Student: The target is an Ltp family lipoprotein from the Terrabacteria group: MANLPTEYKSALNKAYAYSEKMAMSKMGLYNQLTSEYGEKFSPEAAQYAIDNVKADWNSNTLIKARKYQDSMSMSPEAIRDQLTSEYGEKFTQEEADYAIQNLN

The starting minibinder is: GEEEDEEVLELIEMALGLDPKAIRNLGEEGQMKVLEILESLDPESVDLEVLKARATTLVEAAKSEEIKERAVTLVAKIKEAMEEAEEQ

The two are predicted to dock like this:
């Protein structure tokens, strides 16, 4: 892919924005990029974006954990469940463990 | 500002993504915060099936009569919006 399509570059730019500003997980980001209610990128462009974005997934998980605690008054164990939920954030179990270990 | 708009969008995504179990386990204050977020949404900007599911869970799990009454009203508004979308 020496001549990268513009859609792929646009998807990658959006991936950086979402991961940094909304503290998304990798899979949450993919869904946001492809969603009919989101960015509507092709699966190929979204896959390229999540494969190439350089995000700190542990940091994002901790940031999100703090937001659940502060904005919705959730307990740490409820936050762990929400962080890994298929309804929710879709962080990995390892990322959720990191977040809970560093949560106040 | 632009940062504040992104924070609001994030709270919306968090609320829409709440596991039903998480809604049931919230205390009254948490449920009220979630209800207020869901009430603020533009029906044309969200998946109405997801929105209805979250509001319905709030009806079922409401920790106060105020939350229940407002959640019931919200479900009714969502159903009306869904019917209007189907007519178009």

Tutor: All structures and effects discussed here are a model's predictions, unverified by measurement.

Student: Binder Met14 packs against target Lys64, Lys67, Tyr68 and Met72, while Asp47 grazes target Tyr37. Does M14Y+D47W reduce affinity?

Tutor: Yes, predicted affinity falls sharply, and no reliable bound structure emerges. The aromatic rings may not fit, but neither mutation can be singled out.

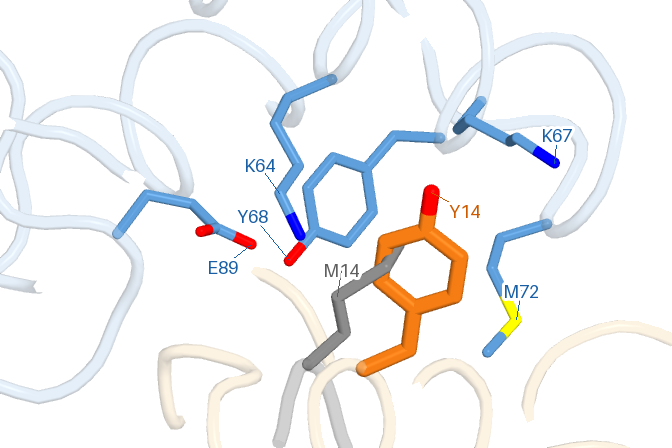
M14Y near Lys64, Lys67, Tyr68 and Met72, with the old side chain gray, the new one orange and target residues blue. Only one of the repeated predictions is pictured each time, with dashes for its possible hydrogen bonds; the discussion ignores those that don't recur across predictions.

Student: Binder Glu13 rests on target Met22. Is binding gained or reduced with E13F?

Tutor: Reduced, in the model. Phenylalanine reaches target Met24 and Gln32 too, but binder Leu18 leaves target Gln82. The ring may shift the binder unfavorably.

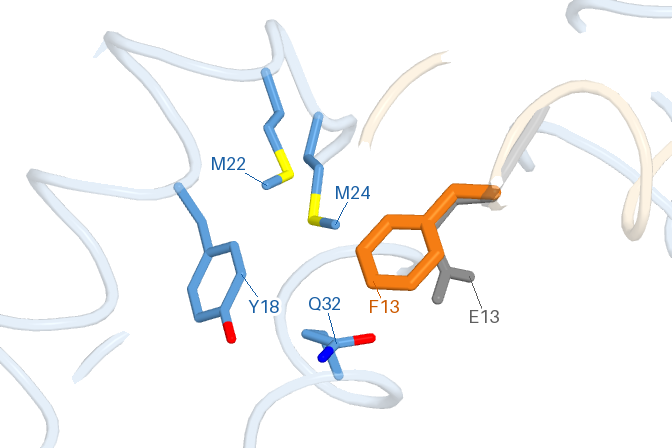
E13F with target Met22, Met24 and Gln32.

Student: Binder Asp19 hydrogen-bonds to target Ser85 and, through a backbone bond, Gln82. Is the D19N mutant predicted to bind more strongly?

Tutor: No, it appears weaker. Asparagine loses both bonds, suggesting that this loop benefits from aspartate's charged, stronger hydrogen-bond acceptor.

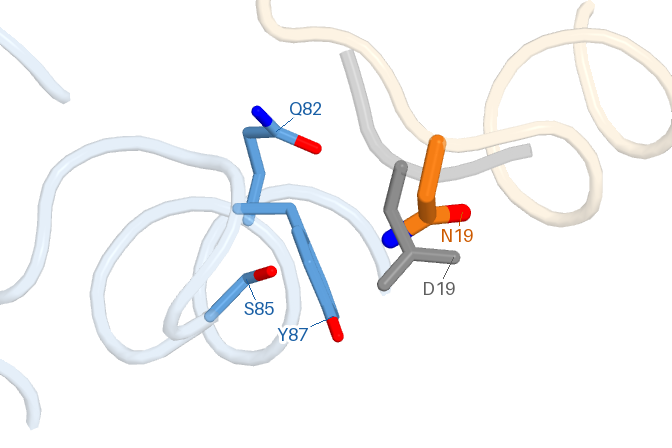
D19N with target Gln82, Ser85 and Tyr87.

Student: Binder Leu9 brushes target Met22, and Met14 lies against target Tyr68 and its neighbors. Could L9F+M14R weaken the interaction?

Tutor: Yes, greatly, according to the model, which cannot place the binder with confidence. Arginine beside target Lys64 and Lys67 could be repelled, though L9F may contribute.

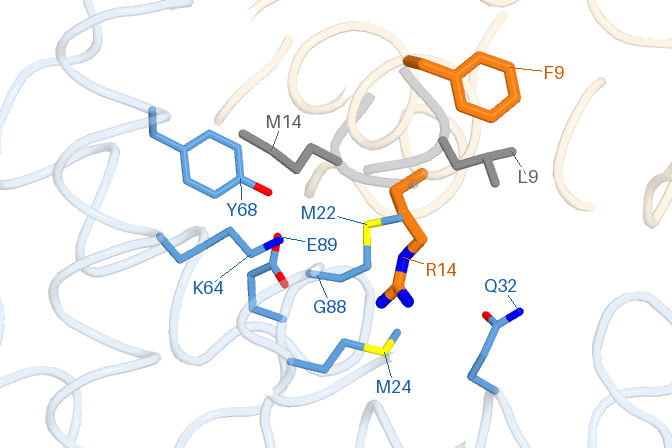
L9F+M14R with target Met22, Lys64 and Tyr68.

Student: Binder Glu10 packs against target Met22 and Lys67, forming salt bridges with Lys64 and Lys67. What's the likely effect of E10D?

Tutor: Likely a loss in binding. Both bridges survive, and binder Glu7 adds one to Lys67, but the shorter aspartate stops packing against that lysine. Reach seems to matter beyond charge.

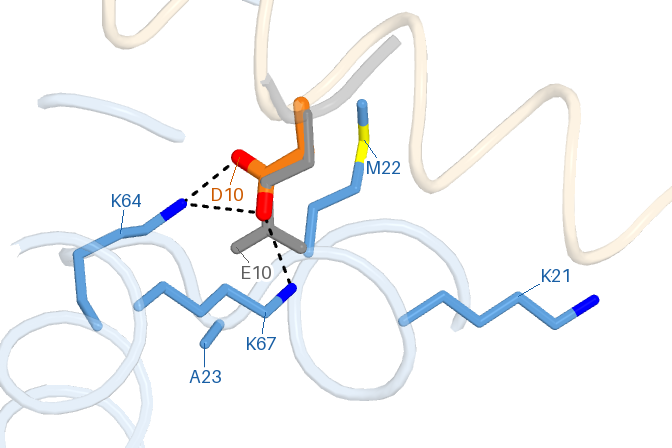
E10D with target Met22, Lys64 and Lys67.

Student: Beside Glu10 and its salt bridges, binder Leu11 skims target Ser71 and Met72. Does E10Q+L11A reduce affinity?

Tutor: Yes, predicted affinity drops steeply, with no dependable docking. Glutamine removes a charge and alanine removes hydrophobic bulk; either could be responsible.

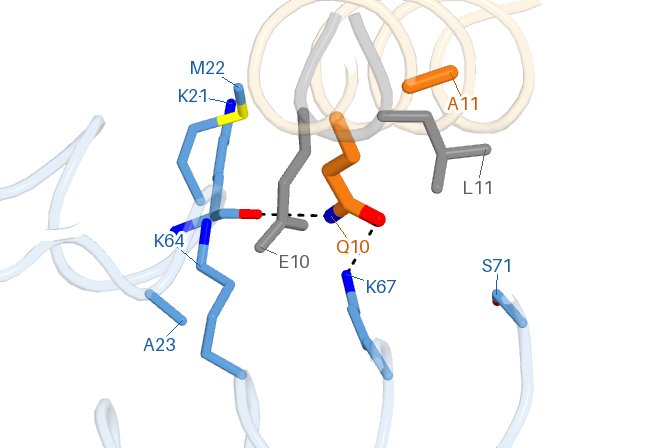
E10Q+L11A with target Lys64, Lys67 and Ser71.

Student: Binder Gly17, ending the first helix, makes a backbone hydrogen bond to target Gln82. Is binding gained or reduced with G17K?

Tutor: Gained, the model predicts, so this becomes the parent sequence. Lysine keeps that bond, packs against target Gly88 and pairs with Glu89, while binder Glu13 gains a bridge to target Lys64. The side chain probably fills space that glycine leaves empty.

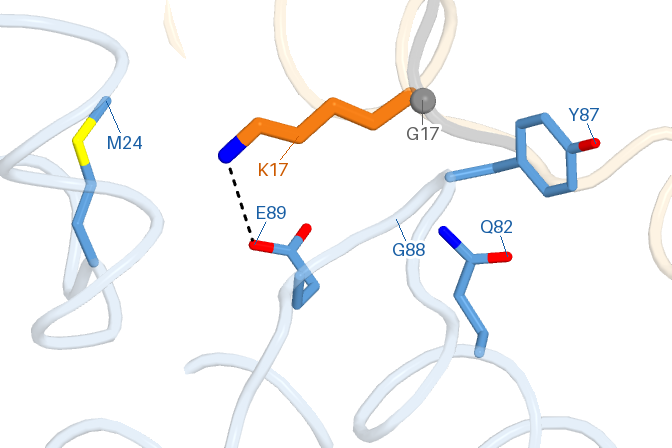
G17K with target Gln82, Gly88 and Glu89.

Student: With binder Lys17 now against target Gly88 and Glu89, is the K17Y mutant predicted to bind more strongly?

Tutor: No, it appears much weaker. Only the backbone bond to Gln82 remains, and binder Glu13 loses target Met22 and Lys64. The rigid ring may fit poorly against this target loop.

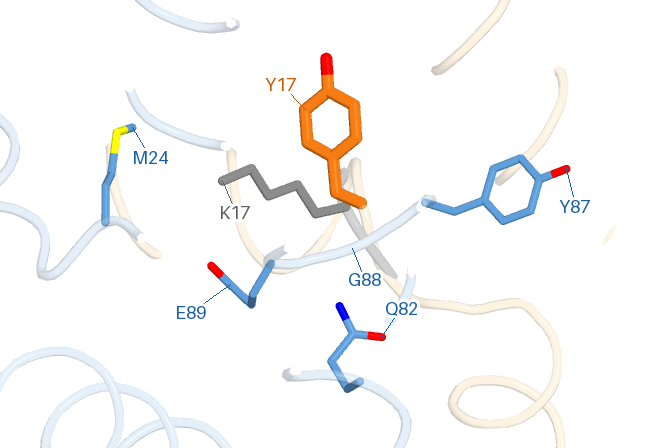
K17Y with target Gln82, Gly88 and Glu89.

Student: In the parent sequence, Met14 packs against target Lys64, Lys67 and Tyr68. Could M14G weaken the interaction?

Tutor: Yes, it likely weakens it severely, leaving no credible complex. This lone mutation suggests that methionine is an anchor: glycine removes its packing and may loosen the helix.

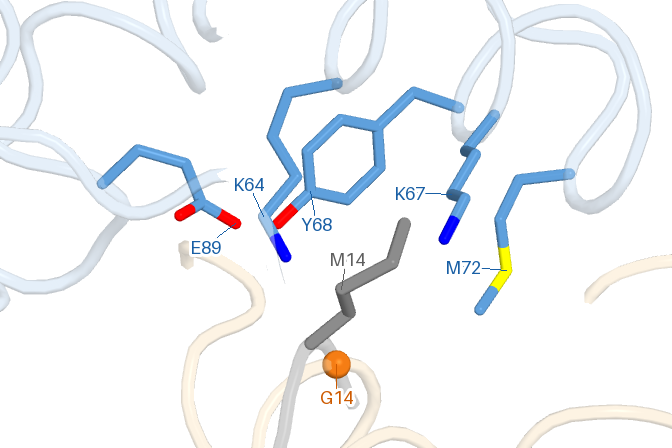
M14G with target Lys64, Lys67 and Tyr68.

Student: Binder Leu11 lightly touches target Ser71 and Met72, and Asp19 bonds to target Gln82 and Ser85. What's the likely effect of L11M+D19A?

Tutor: Likely a large loss in binding. Methionine settles against Ser71, but alanine retains only the backbone bond, and binder Val34 leaves Met72. Losing the Ser85 bond echoes D19N, although L11M may share responsibility.

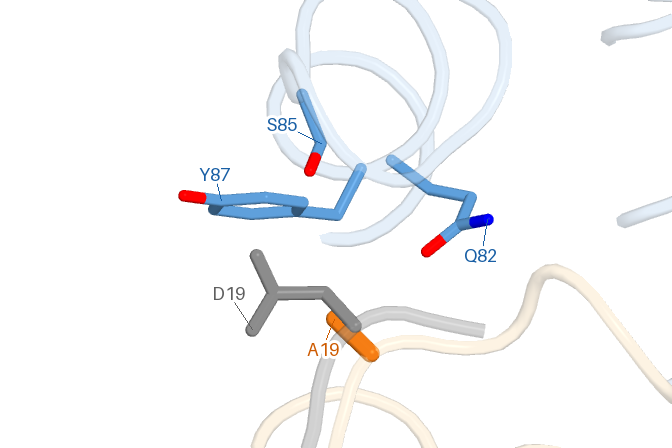
D19A with target Gln82, Ser85 and Tyr87.

Student: Binder Ala22 grazes target Met74 and Gln82, and Val34 packs against target Met72. Does A22V+V34I reduce affinity?

Tutor: No, predicted affinity is steady, so the parent sequence stays. Valine packs against Met74 and Gln82, and isoleucine keeps Met72. The extra bulk seems tolerated without helping.

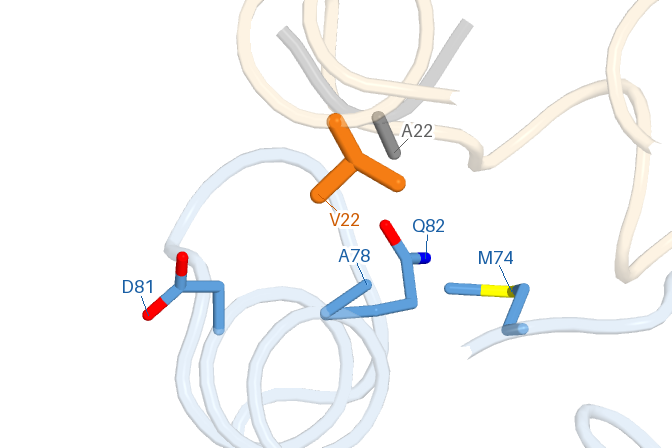
A22V with target Met74 and Gln82.

Student: Binder Ile37, in the third helix, just reaches target Met72. Is binding gained or reduced with I37K?

Tutor: Reduced, by prediction. Lysine merely skims target Ser71. A charged group probably suits Met72's surroundings less than a hydrophobic one.

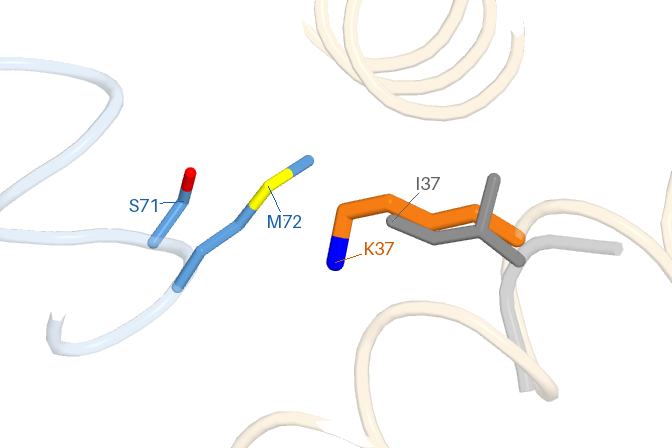
I37K with target Ser71 and Met72.

Student: Binder Leu9 has only glancing contact with target Met22. Is the L9I mutant predicted to bind more strongly?

Tutor: No, it appears comparable and isn't kept. Isoleucine packs against Met22, while binder Glu13 loses its bridge to target Lys64 but also its unfavorable proximity to Glu89. These shifts may cancel.

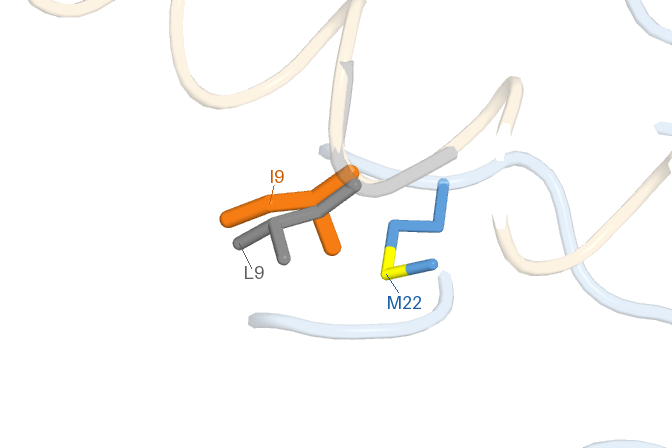
L9I with target Met22.

Student: Binder Lys17 touches target Gly88 and forms a salt bridge with Glu89. Could K17L weaken the interaction?

Tutor: Unlikely; modelled binding stays similar, and we retain lysine. Leucine loses the bridge but keeps Gly88 and the backbone bond to Gln82. Packing against Gly88, which both glycine and tyrosine lack, probably matters more than charge.

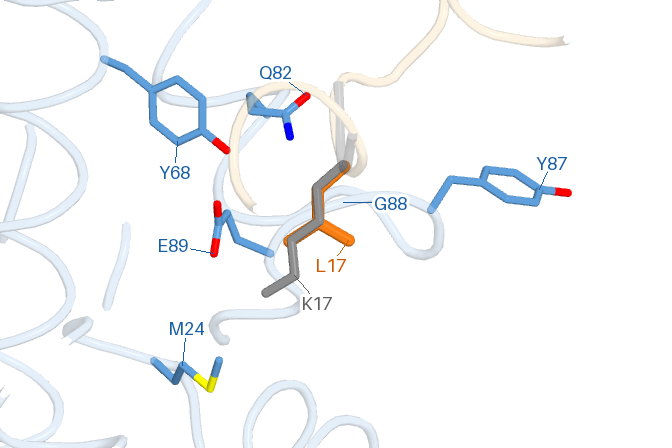
K17L with target Gln82, Gly88 and Glu89.

Student: Binder Ile78, in the fifth helix, has no lasting target contact. What's the likely effect of I78T?

Tutor: Likely a gain in binding, and it joins G17K in the parent sequence. Threonine makes no steady contact either, so the interface doesn't explain this.

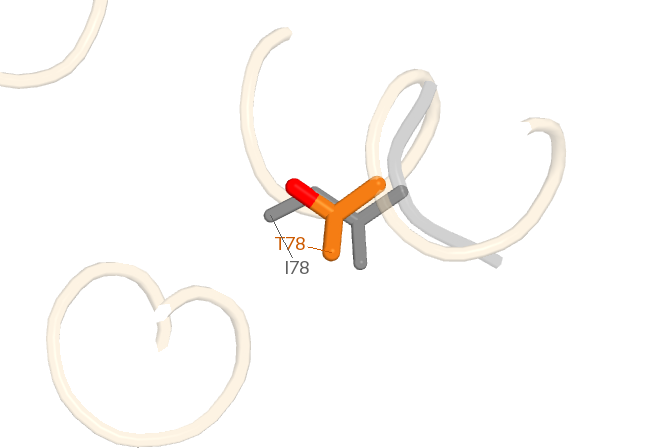
I78T, with no target residue near enough to draw.

Student: In this parent sequence, Lys17 packs against target Gly88 and Glu89 and keeps its salt bridge. Does K17Y reduce affinity here?

Tutor: Yes, predicted affinity decreases, though less drastically than before. Tyrosine again keeps only the backbone bond, and binder Asp19 and Pro20 leave target Tyr87. New packing by binder Leu18 and Asp19 apparently cannot compensate.

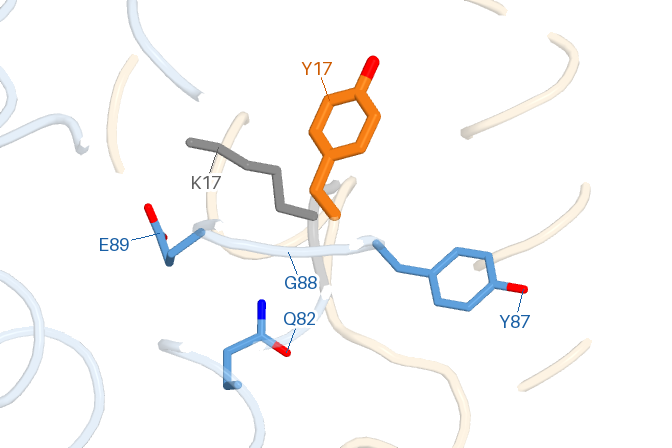
K17Y with target Gln82, Tyr87, Gly88 and Glu89.

Student: Binder Glu10 touches target Met22 and bridges to Lys64 and Lys67, while Leu41, in a loop, has no steady target contact. Is binding gained or reduced with E10F+L41A?

Tutor: Gained, in the prediction, and both enter the parent sequence. Phenylalanine packs against target Lys21, Met22, Ala23, Ile63, Lys64 and Lys67. Lysines have hydrocarbon stems, so broad packing could outweigh the lost salt bridges. Ala41 stays out of contact, but its contribution cannot be separated.

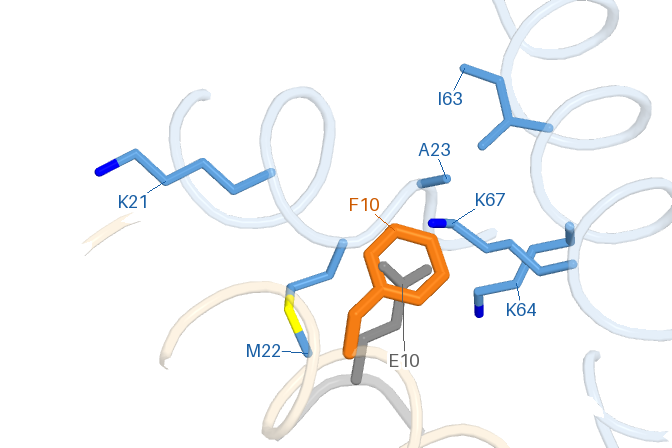
E10F with target Lys21, Met22, Ala23, Ile63, Lys64 and Lys67.

Student: Binder Ala15 sits at the edge of target Met72. Is the A15L mutant predicted to bind more strongly?

Tutor: No, it appears far weaker. Leucine packs against Met72, but binder Leu11, Asp19 and Asp47 lose target Ser71, Ser85 and Tyr37, respectively. The larger side chain may wedge the partners apart.

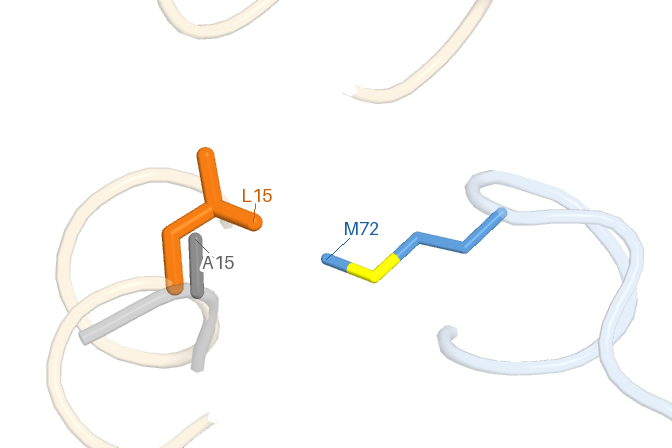
A15L with target Met72.

Student: Binder Leu9 still only brushes target Met22. Could L9M weaken the interaction?

Tutor: Unlikely; predicted binding stays similar, and the parent sequence stands. Methionine makes equally faint contact, suggesting a peripheral position.

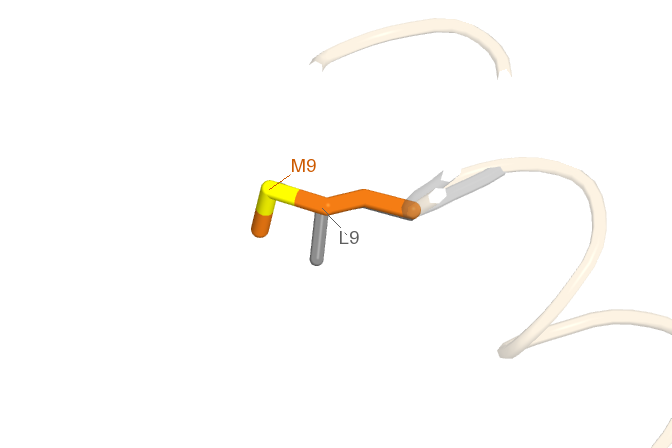
L9M, with no target residue near enough to draw.

Student: Which design is best overall?

Tutor: The one carrying E10F+G17K+L41A+I78T, predicted to bind far better than the start, with a confidently modelled interface: GEEEDEEVLFLIEMALKLDPKAIRNLGEEGQMKVLEILESADPESVDLEVLKARATTLVEAAKSEEIKERAVTLVAKTKEAMEEAEEQ

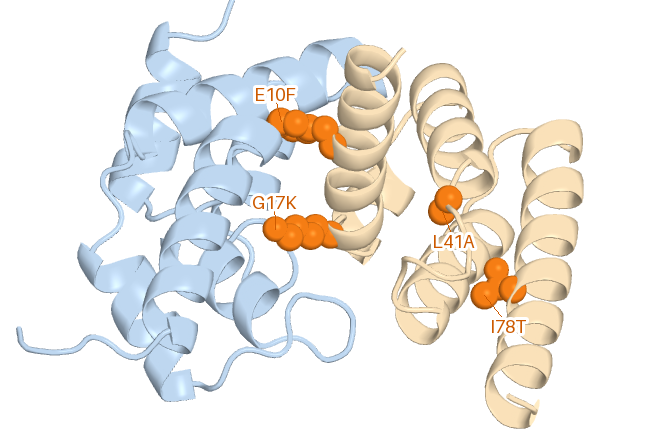
The final complex, with the target pale blue, the binder pale orange and mutated side chains as orange spheres.

Student: What does this target want from a binder?

Tutor: The predictions favor packing from the binder's first helix: Met14 against target Lys64, Lys67 and Tyr68, and Phe10, seen only together with L41A, between target Met22 and those lysines. Position 17 suits a flexible side chain reaching target Gly88, either lysine or leucine. In the following loop, they favor Asp19 bonding to target Gln82 and Ser85. Around target Met72, keep hydrophobic Leu18, Val34 and Ile37, with a small Ala15. Thr78 is favored for unclear reasons.

They disfavor removing Met14's side chain, shortening Glu10 to aspartate, and placing phenylalanine at 13, leucine at 15, tyrosine at 17, asparagine at 19 or lysine at 37.